A phenylalanine in a loop, close to two helices and an exposed strand edge, marked the site studied here on a thioesterase domain-containing protein from Novosphingobium malaysiense. Every structure and binding outcome below came from computation, and nothing was tested at the bench.

The target sequence was: MADKGNNALLGIRYHAHSPEWIELAMPWSEAFVDDPAAGSMATGAIMTLLDNTAGTSIYLQRGGFLPQVTLDLRADYLRPAKPRSTIICRSECFKWNASTALTRGIAYDETPEDPVCHVTATFMLL

The starting minibinder, 64 residues long, was: MRYRITIRGPVSAALEYLLLEQLRRNRLRKAGPEERERIRREYREELDALRKEINATVTIEPLD

Folding the sequences together gives this model.
Amino acid sequence: MADKGNNALLGIRYHAHSPEWIELAMPWSEAFVDDPAAGSMATGAIMTLLDNTAGTSIYLQRGGFLPQVTLDLRADYLRPAKPRSTIICRSECFKWNASTALTRGIAYDETPEDPVCHVTATFMLL
Amino acid sequence: MRYRITIRGPVSAALEYLLLEQLRRNRLRKAGPEERERIRREYREELDALRKEINATVTIEPLD
């Protein structure tokens, strides 16, 4: 995975994988908090983690860093992330054809059984 | 509170814009008067460029 632009800025790195999914982690950063007193990471940073993880699941499905574009990214936020926590996104590419790929996933701060959000995305494969 | 965020269209440019705006906002919050105009100048060119590239729709709606 190329760590260009937003990945490097947010410190996003590999966390874990299975045959079906990939997890990337985003460490907490003071530069991207919504409210300094609360210490929760900003939604834009979390959305970036969601997009990058979803894209990585497709790169793994395709066996390489082939060109692709995110067309639709939808996240259902259930609660704020815990203050000063590392956030982990798990994503799976679950359907694809020659031109499109669909992903689903979650982000969590402690355990995947208590997610911060659910995410789905659609990619155009180039 | 529970909510849904949807980005449709070129998602990458929209996310780059949102991150840069968050960085700018956080730096401005910590800055004194002399520093604020410098910070605005540092971000202006890139934010303007990204704004021209964005052809995406961002919606936020409550789930409850």
């Amino acid at each position: 995975m190329a760590d260009k632009g937003n990945n490097a800025l947010l410190g996003i790195r590999y966390h874990a994988h299975s045959p079906e999914w990939i997890e990337l982690a985003m460490p907490w950063s003071e530069a991207f908090v919504d409210d300094p007193a609360a210490g929760s990471m900003a939604t834009g940073a979390i959305m970036t983690l969601l997009d990058n993880t979803a894209g990585t699941s497709i790169y793994l499905q395709r066996g390489g860093f082939l060109p692709q574009v995110t067309l639709d990214l939808r996240a259902d936020y259930l609660r704020p992330a815990k203050p000063r926590s590392t956030i982990i996104c798990r994503s799976e590419c679950f359907k694809w054809n020659a031109s499109t790929a669909l992903t689903r996933g979650i982000a969590y701060d402690e355990t995947p059984e208590d997610p911060v959000c659910h995410v789905t995305a659609t990619f155009m494969l180039l | 509170m529970r909510y849904r965020i949807t980005i449709r269209g070129p998602v990458s440019a929209a996310l780059e814009y949102l991150l840069l705006e968050q960085l700018r906002r956080n730096r401005l919050r910590k800055a004194g008067p002399e520093e604020r105009e410098r910070i605005r100048r540092e971000y202006r060119e890139e934010l303007d460029a990204l704004r021209k590239e964005i052809n995406a729709t961002v919606t936020i709606e409550p789930l409850d």

The binder's first strand paired with the target's edge, making backbone hydrogen bonds to Leu71, Leu73, Ala75 and Tyr77. Its first helix ran from target Met47 toward the loop carrying Phe32. Each mutant was built on the baseline, meaning the best design up to that point.

The combination R4L, S12K, L15F and E16Q was predicted to bind far more weakly than the baseline. Binder Arg4 had formed a salt bridge with target Asp76, and binder Leu15 had rested on target Met47 and Asp51, while positions 12 and 16 only grazed the surface. The mutant could not be placed reliably, so its contacts were unknown. Losing the charge pair and crowding position 15 with a ring were both plausible causes.

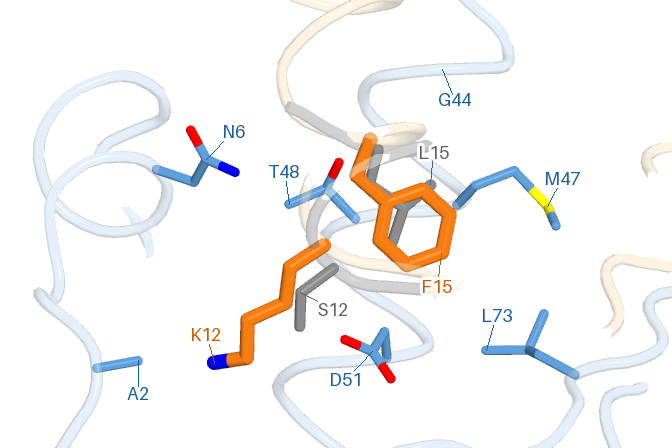
L15F and S12K near target Asn6, Met47 and Asp51, with old side chains gray, new ones orange and target residues blue. The close-ups each come from a single predicted structure, whose polar contacts are dashed; the text counts only contacts that most of the models share.

With Y3E, I5V, L19F and L63D, the modelled complex was much less stable. Binder Glu3 and Val5 preserved the strand pairing, but both lost contact with target Thr43, and Glu3 no longer lay against Tyr77. Binder Phe19 reached target Leu9 while giving up Ala45 and Thr48, and Asp63 let go of target Asp76. Backbone pairing apparently could not compensate for poorer side-chain packing.

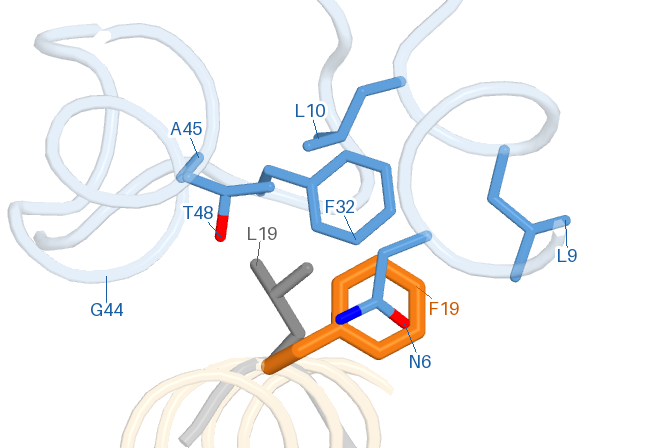
L19F among target Asn6, Leu9, Leu10 and Phe32.

The predicted interaction benefited from S12K, L18M and L19V. Binder Lys12 now touched target Asp3, and Met18 reached target Gly44, where leucine had made no lasting contact. The smaller Val19 kept target Asn6, Leu10 and Phe32 but released Ala45 and Thr48, and binder Tyr3 lost its hydrogen bond to target Thr43. A long, flexible methionine may suit the surface over a glycine, although no mutation was tested alone. All three entered the baseline.

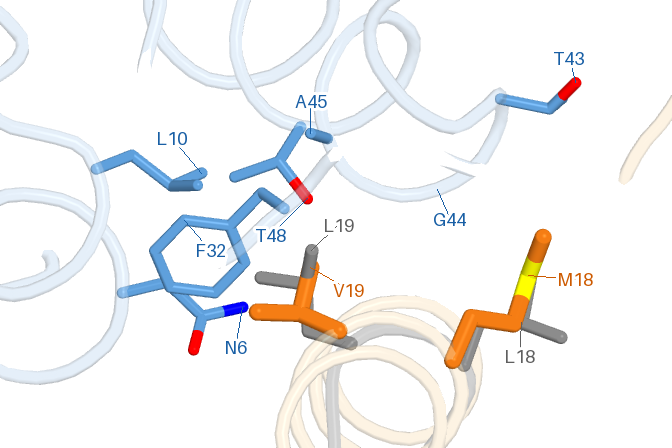
L19V and L18M beside target Leu10, Phe32 and Gly44.

Under R2F, I7E, L15K and E16R, computed binding was far worse, and no dependable pose emerged. Binder Ile7 and Leu15 had both covered target Met47, while Arg2 touched target Leu78 and Glu16 touched Asn6. Putting two charges against a methionine probably carried a heavy cost, since charged groups must shed water to be buried.

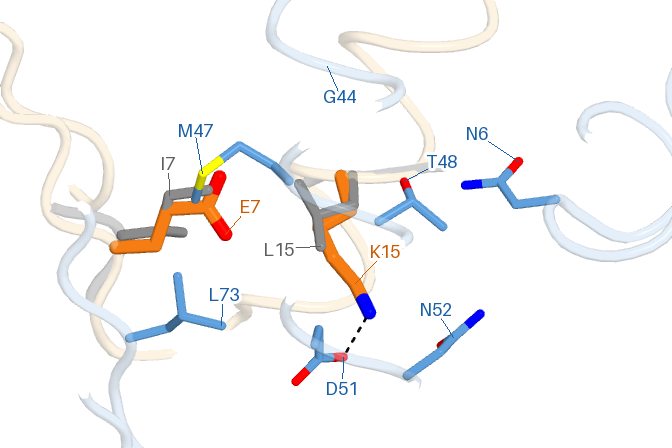
L15K and I7E around target Met47, Asp51 and Leu73.

A mutant carrying Q22E, N26S, R27E and T59I was roughly equivalent to the baseline in predicted binding and was not kept. Binder Gln22 had touched target Phe32 and hydrogen-bonded to the Val33 backbone. Glu22 bonded instead to the backbone of target Gly44 and Ala45, though it lay near the like-charged Asp34. Binder Ser26 retained only one of asparagine's two backbone bonds, to target Ala31. Positions 27 and 59 stayed clear of the target.

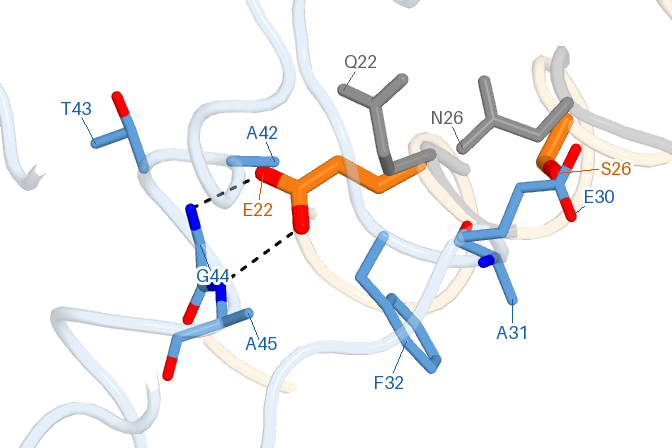
Q22E and N26S near target Ala31, Phe32, Gly44 and Ala45.

When the binder acquired Q22E, R24M and N26S, the modelled complex was about as stable as before, and the baseline stood. Binder Glu22 again found target Gly44 and Ala45, and Met24 made no steady contact. Binder Ser26 lacked the bond to target Val33, which binder Arg29 picked up. As in the previous mutant, binder Val19 slipped off target Leu10, so gains and losses may have cancelled.

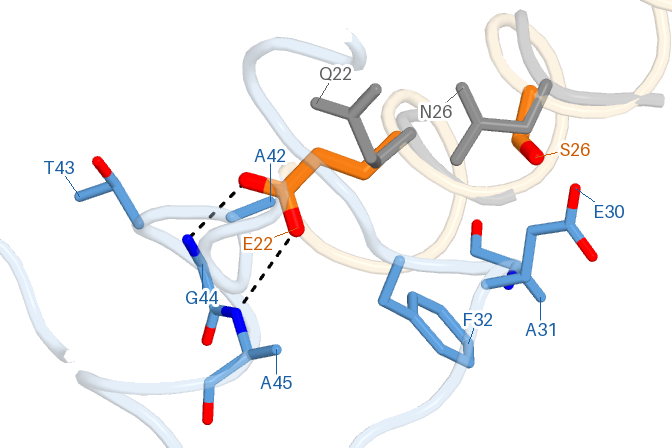
Q22E and N26S with target Ala31, Ala42 and Gly44.

The predicted interaction was essentially unaffected by Q22E, N26S and R27A, which were also set aside. Binder Glu22 repeated its backbone bonds, and Ala27 remained off the interface. Ser26 merely touched target Ala31, while binder Arg29 again bonded to target Val33. Because these similar mutants all coupled Q22E to N26S, they could not show whether both were neutral or one offset the other.

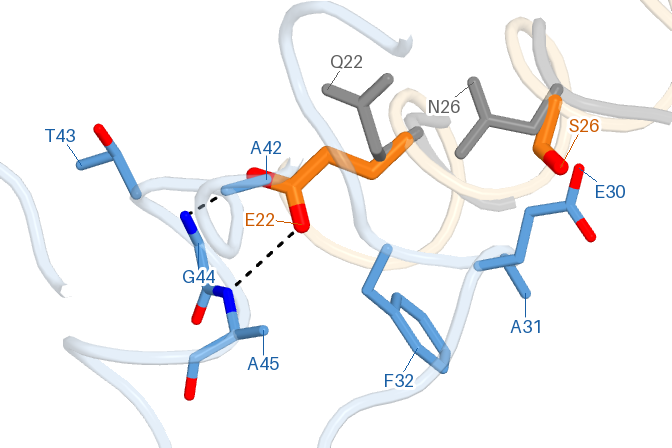
Q22E and N26S alongside target Glu30, Ala31, Phe32 and Ala45.

Under P10D, V11H, A14I and Q22E, predicted binding was better. Binder Glu22 bonded to target Gly44 and Ala45, this time with binder Asn26 still holding the loop. Those two target residues sit at the start of a helix, where free backbone NH groups typically welcome a carboxylate. Binder His11 added target Asp72 to valine's contacts with Thr70 and Leu73, and binder Met18 extended onto target Thr43. Asp10 and Ile14 made no steady contact. The credit could not be divided, and all four mutations joined the baseline.

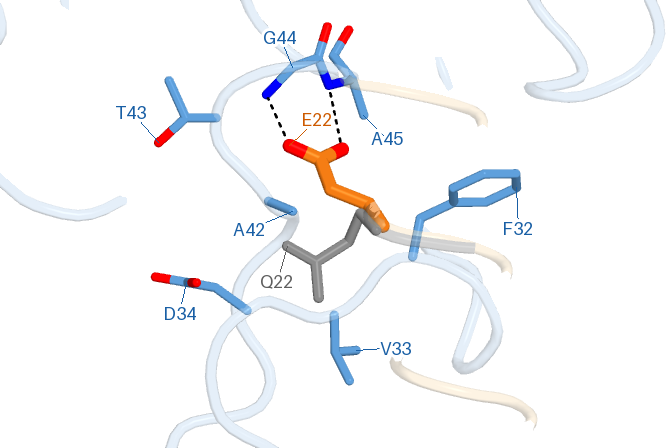
Q22E near target Phe32, Ala42, Gly44 and Ala45.

Against this baseline, I5Y, T6K, G9L and R29E gave far weaker predicted binding, with no trustworthy pose. Binder Ile5 had fitted against target Met47 and Tyr77, where tyrosine may have been too bulky. Binder Gly9 had bonded to the backbone of target Leu71, possibly using a conformation that leucine adopts poorly. Binder Thr6 had only brushed the target strand, and Arg29 had leaned on target Pro36.

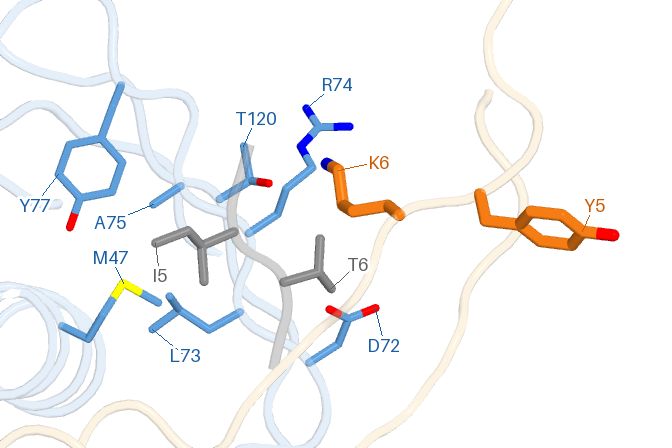
I5Y and T6K laid onto the earlier design's pose, near target Met47, Arg74 and Tyr77.

With I7P, L15A, E22R and L63F, the complex was expected to be much less stable, and its geometry was unresolved. Proline has no backbone NH, so it probably disrupted the pairing of binder position 7 with target Leu73. Ala15 offered little to replace leucine's cover of target Met47, Thr48 and Asp51. Arg22 reversed the charge that had faced target Gly44 and Ala45, and the effect of Phe63 was unclear.

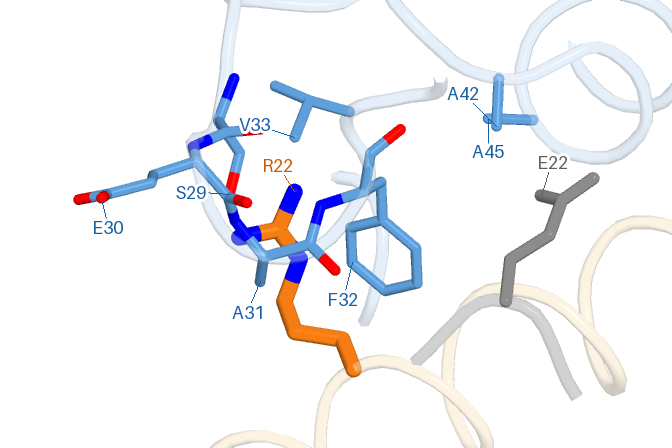
E22R laid onto the earlier design's pose, near target Phe32, Ala42 and Ala45.

The computed interaction suffered with N26S, R44Q and T59I. Binder positions 44 and 59 had no steady target contact before or after, which made position 26 the likeliest cause. Serine still touched target Ala31 but lost both backbone bonds, to Ala31 and Val33, and binder Glu22 now lay near target Asp34. This suggested that N26S had masked a benefit of Q22E when the two appeared together.

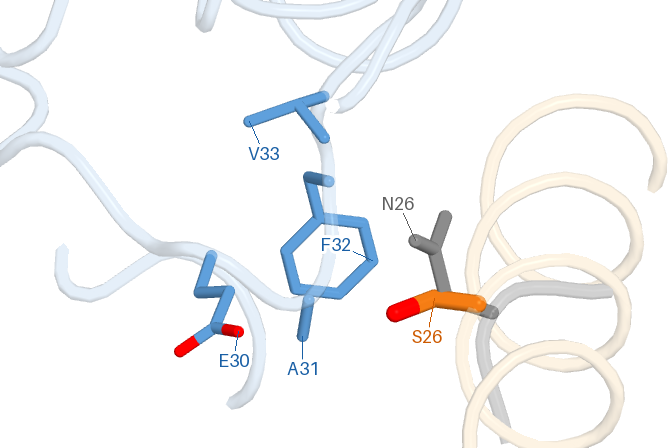
N26S beside target Glu30, Ala31, Phe32 and Val33.

Under H11I, V19L and E22N, modelled binding was worse. Binder Ile11 touched the same target residues as histidine, and Leu19 recovered target Ala45 and Thr48. Asn22, however, left target Gly44 and Ala45 for Phe32 and the Val33 backbone, much as glutamine had been placed. Binder Met18 also lost target Thr43. The extra packing at position 19 seemingly did not make up for these losses.

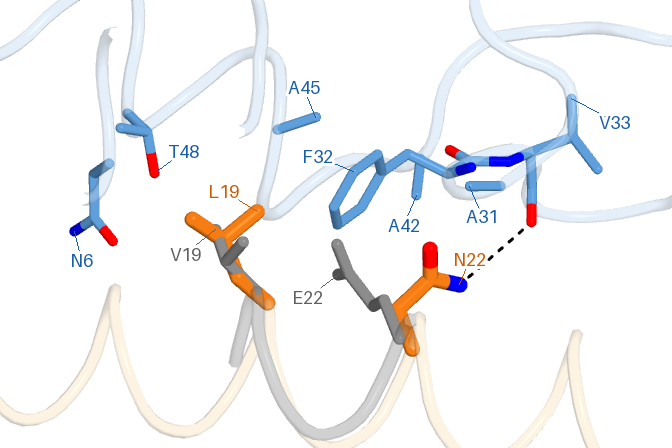
V19L and E22N near target Phe32, Val33, Ala45 and Thr48.

The set R4M, L15A, N26T and L63T was far weaker than the baseline in predicted binding and could not be positioned with confidence. It removed the charge that paired with target Asp76, shortened the side chain over target Met47, and replaced the amide that held the loop backbone. Binder Leu63, another contact for Asp76, changed too. Every mutant that altered Leu15 had lost its pose, though always with other mutations present.

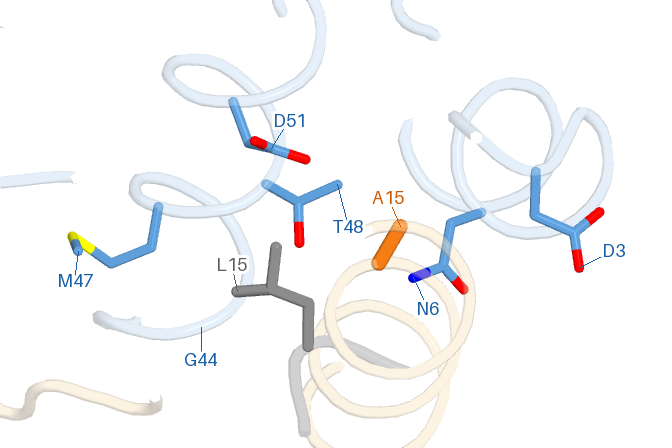
L15A laid onto the earlier design's pose, near target Met47, Thr48 and Asp51.

Once the binder acquired G9K, V19A, E22M and R29S, the modelled complex was much less stable and had no reliable arrangement. Alanine was probably too small to span target Asn6, Leu10 and Phe32 as binder Val19 had, and methionine could not reproduce the hydrogen bonds of Glu22. As in an earlier mutant, binder Gly9 and Arg29 changed together, so their roles remained entangled.

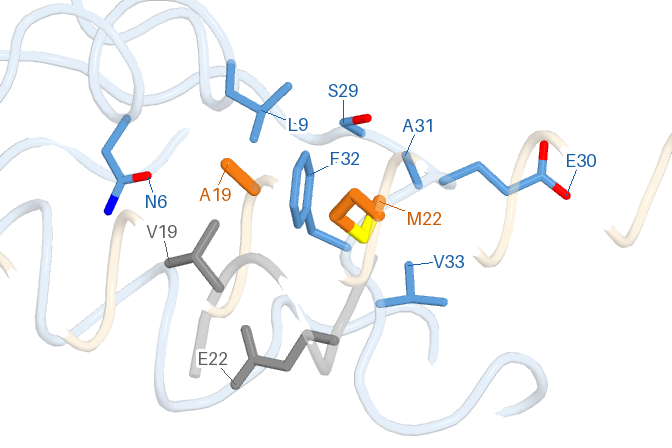
E22M and V19A laid onto the earlier design's pose, near target Asn6, Leu9 and Phe32.

The predicted interaction suffered greatly from R4Q, E22V and N26G. Binder Gln4 kept a hydrogen bond to target Asp76 but not the salt bridge. Val22 touched target Phe32 and Ala42 without bonding to the backbone, and Gly26 lost the loop altogether. New hydrogen bonds from binder Tyr3 to target Thr43 and from binder His11 to target Asp51 apparently could not replace those three polar anchors.

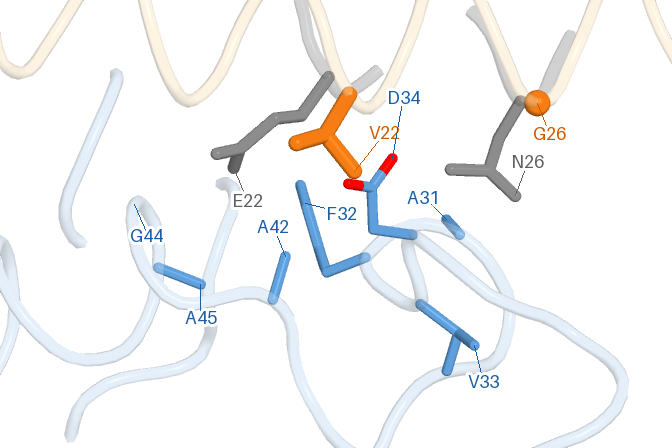
E22V and N26G near target Ala31, Phe32, Val33 and Ala42.

Under R2L, R4W, E16R and E22D, computed binding was far worse. Binder Leu2 still touched target Leu78, and Arg16 gained hydrogen bonds to target Lys4 and Asn6. Binder Trp4 lay on target Arg74 and Asp76 without a salt bridge, and binder Leu63 lost Asp76. Asp22 kept the negative charge but bonded only to target Gly44, suggesting that glutamate's extra length mattered.

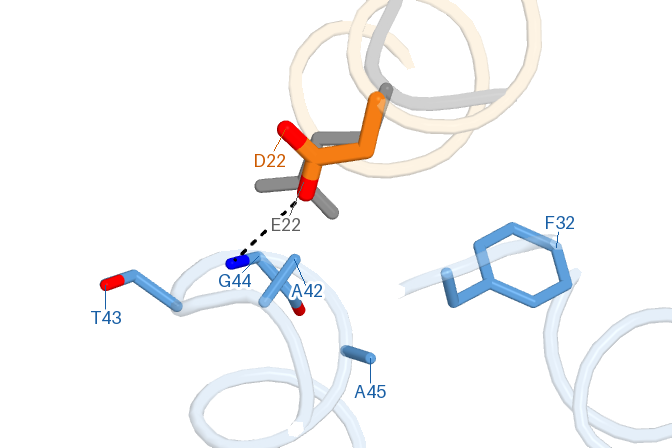
E22D beside target Ala42, Gly44 and Ala45.

The best design overall carried P10D, V11H, S12K, A14I, L18M, L19V and Q22E. It had a confidently modelled interface and was predicted to bind far better than the starting design.

Its sequence was: MRYRITIRGDHKAILEYMVLEELRRNRLRKAGPEERERIRREYREELDALRKEINATVTIEPLD

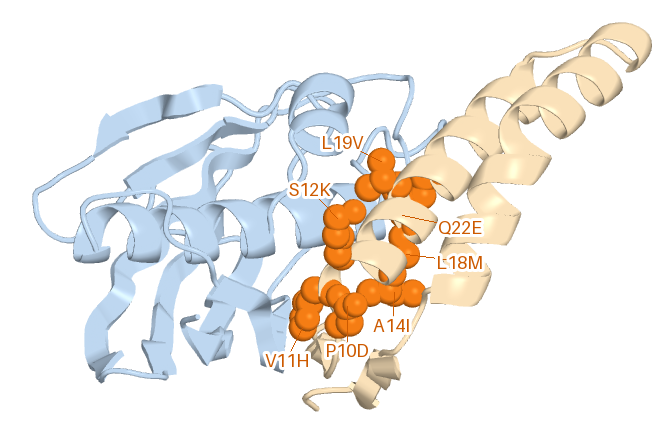
The whole final complex, with the target pale blue, the binder pale orange and side chains that differ from the start as orange spheres.

The predictions favored a binder strand paired along target Leu71 to Tyr77, with Tyr3 on target Tyr77, Gly9 at the strand's end, and arginines at 4 and 8 meeting target Asp76 and Asp72. They favored medium aliphatic side chains over target Met47, supplied by binder Ile5, Ile7 and Leu15. Along the binder helix, the preferred combination was His11 against the target strand, Met18 over target Thr43 and Gly44, and Val19 beside target Phe32. The target's backbone was best served by binder Glu22 at Gly44 and Ala45, together with binder Asn26 at Ala31 and Val33.

Although mutations always came in groups, the models argued against charges, rings or alanine over target Met47, proline in the paired strand, and replacing binder Arg4 or Gly9. They also disfavored shortening binder Glu22 or Asn26, or removing the negative charge at position 22.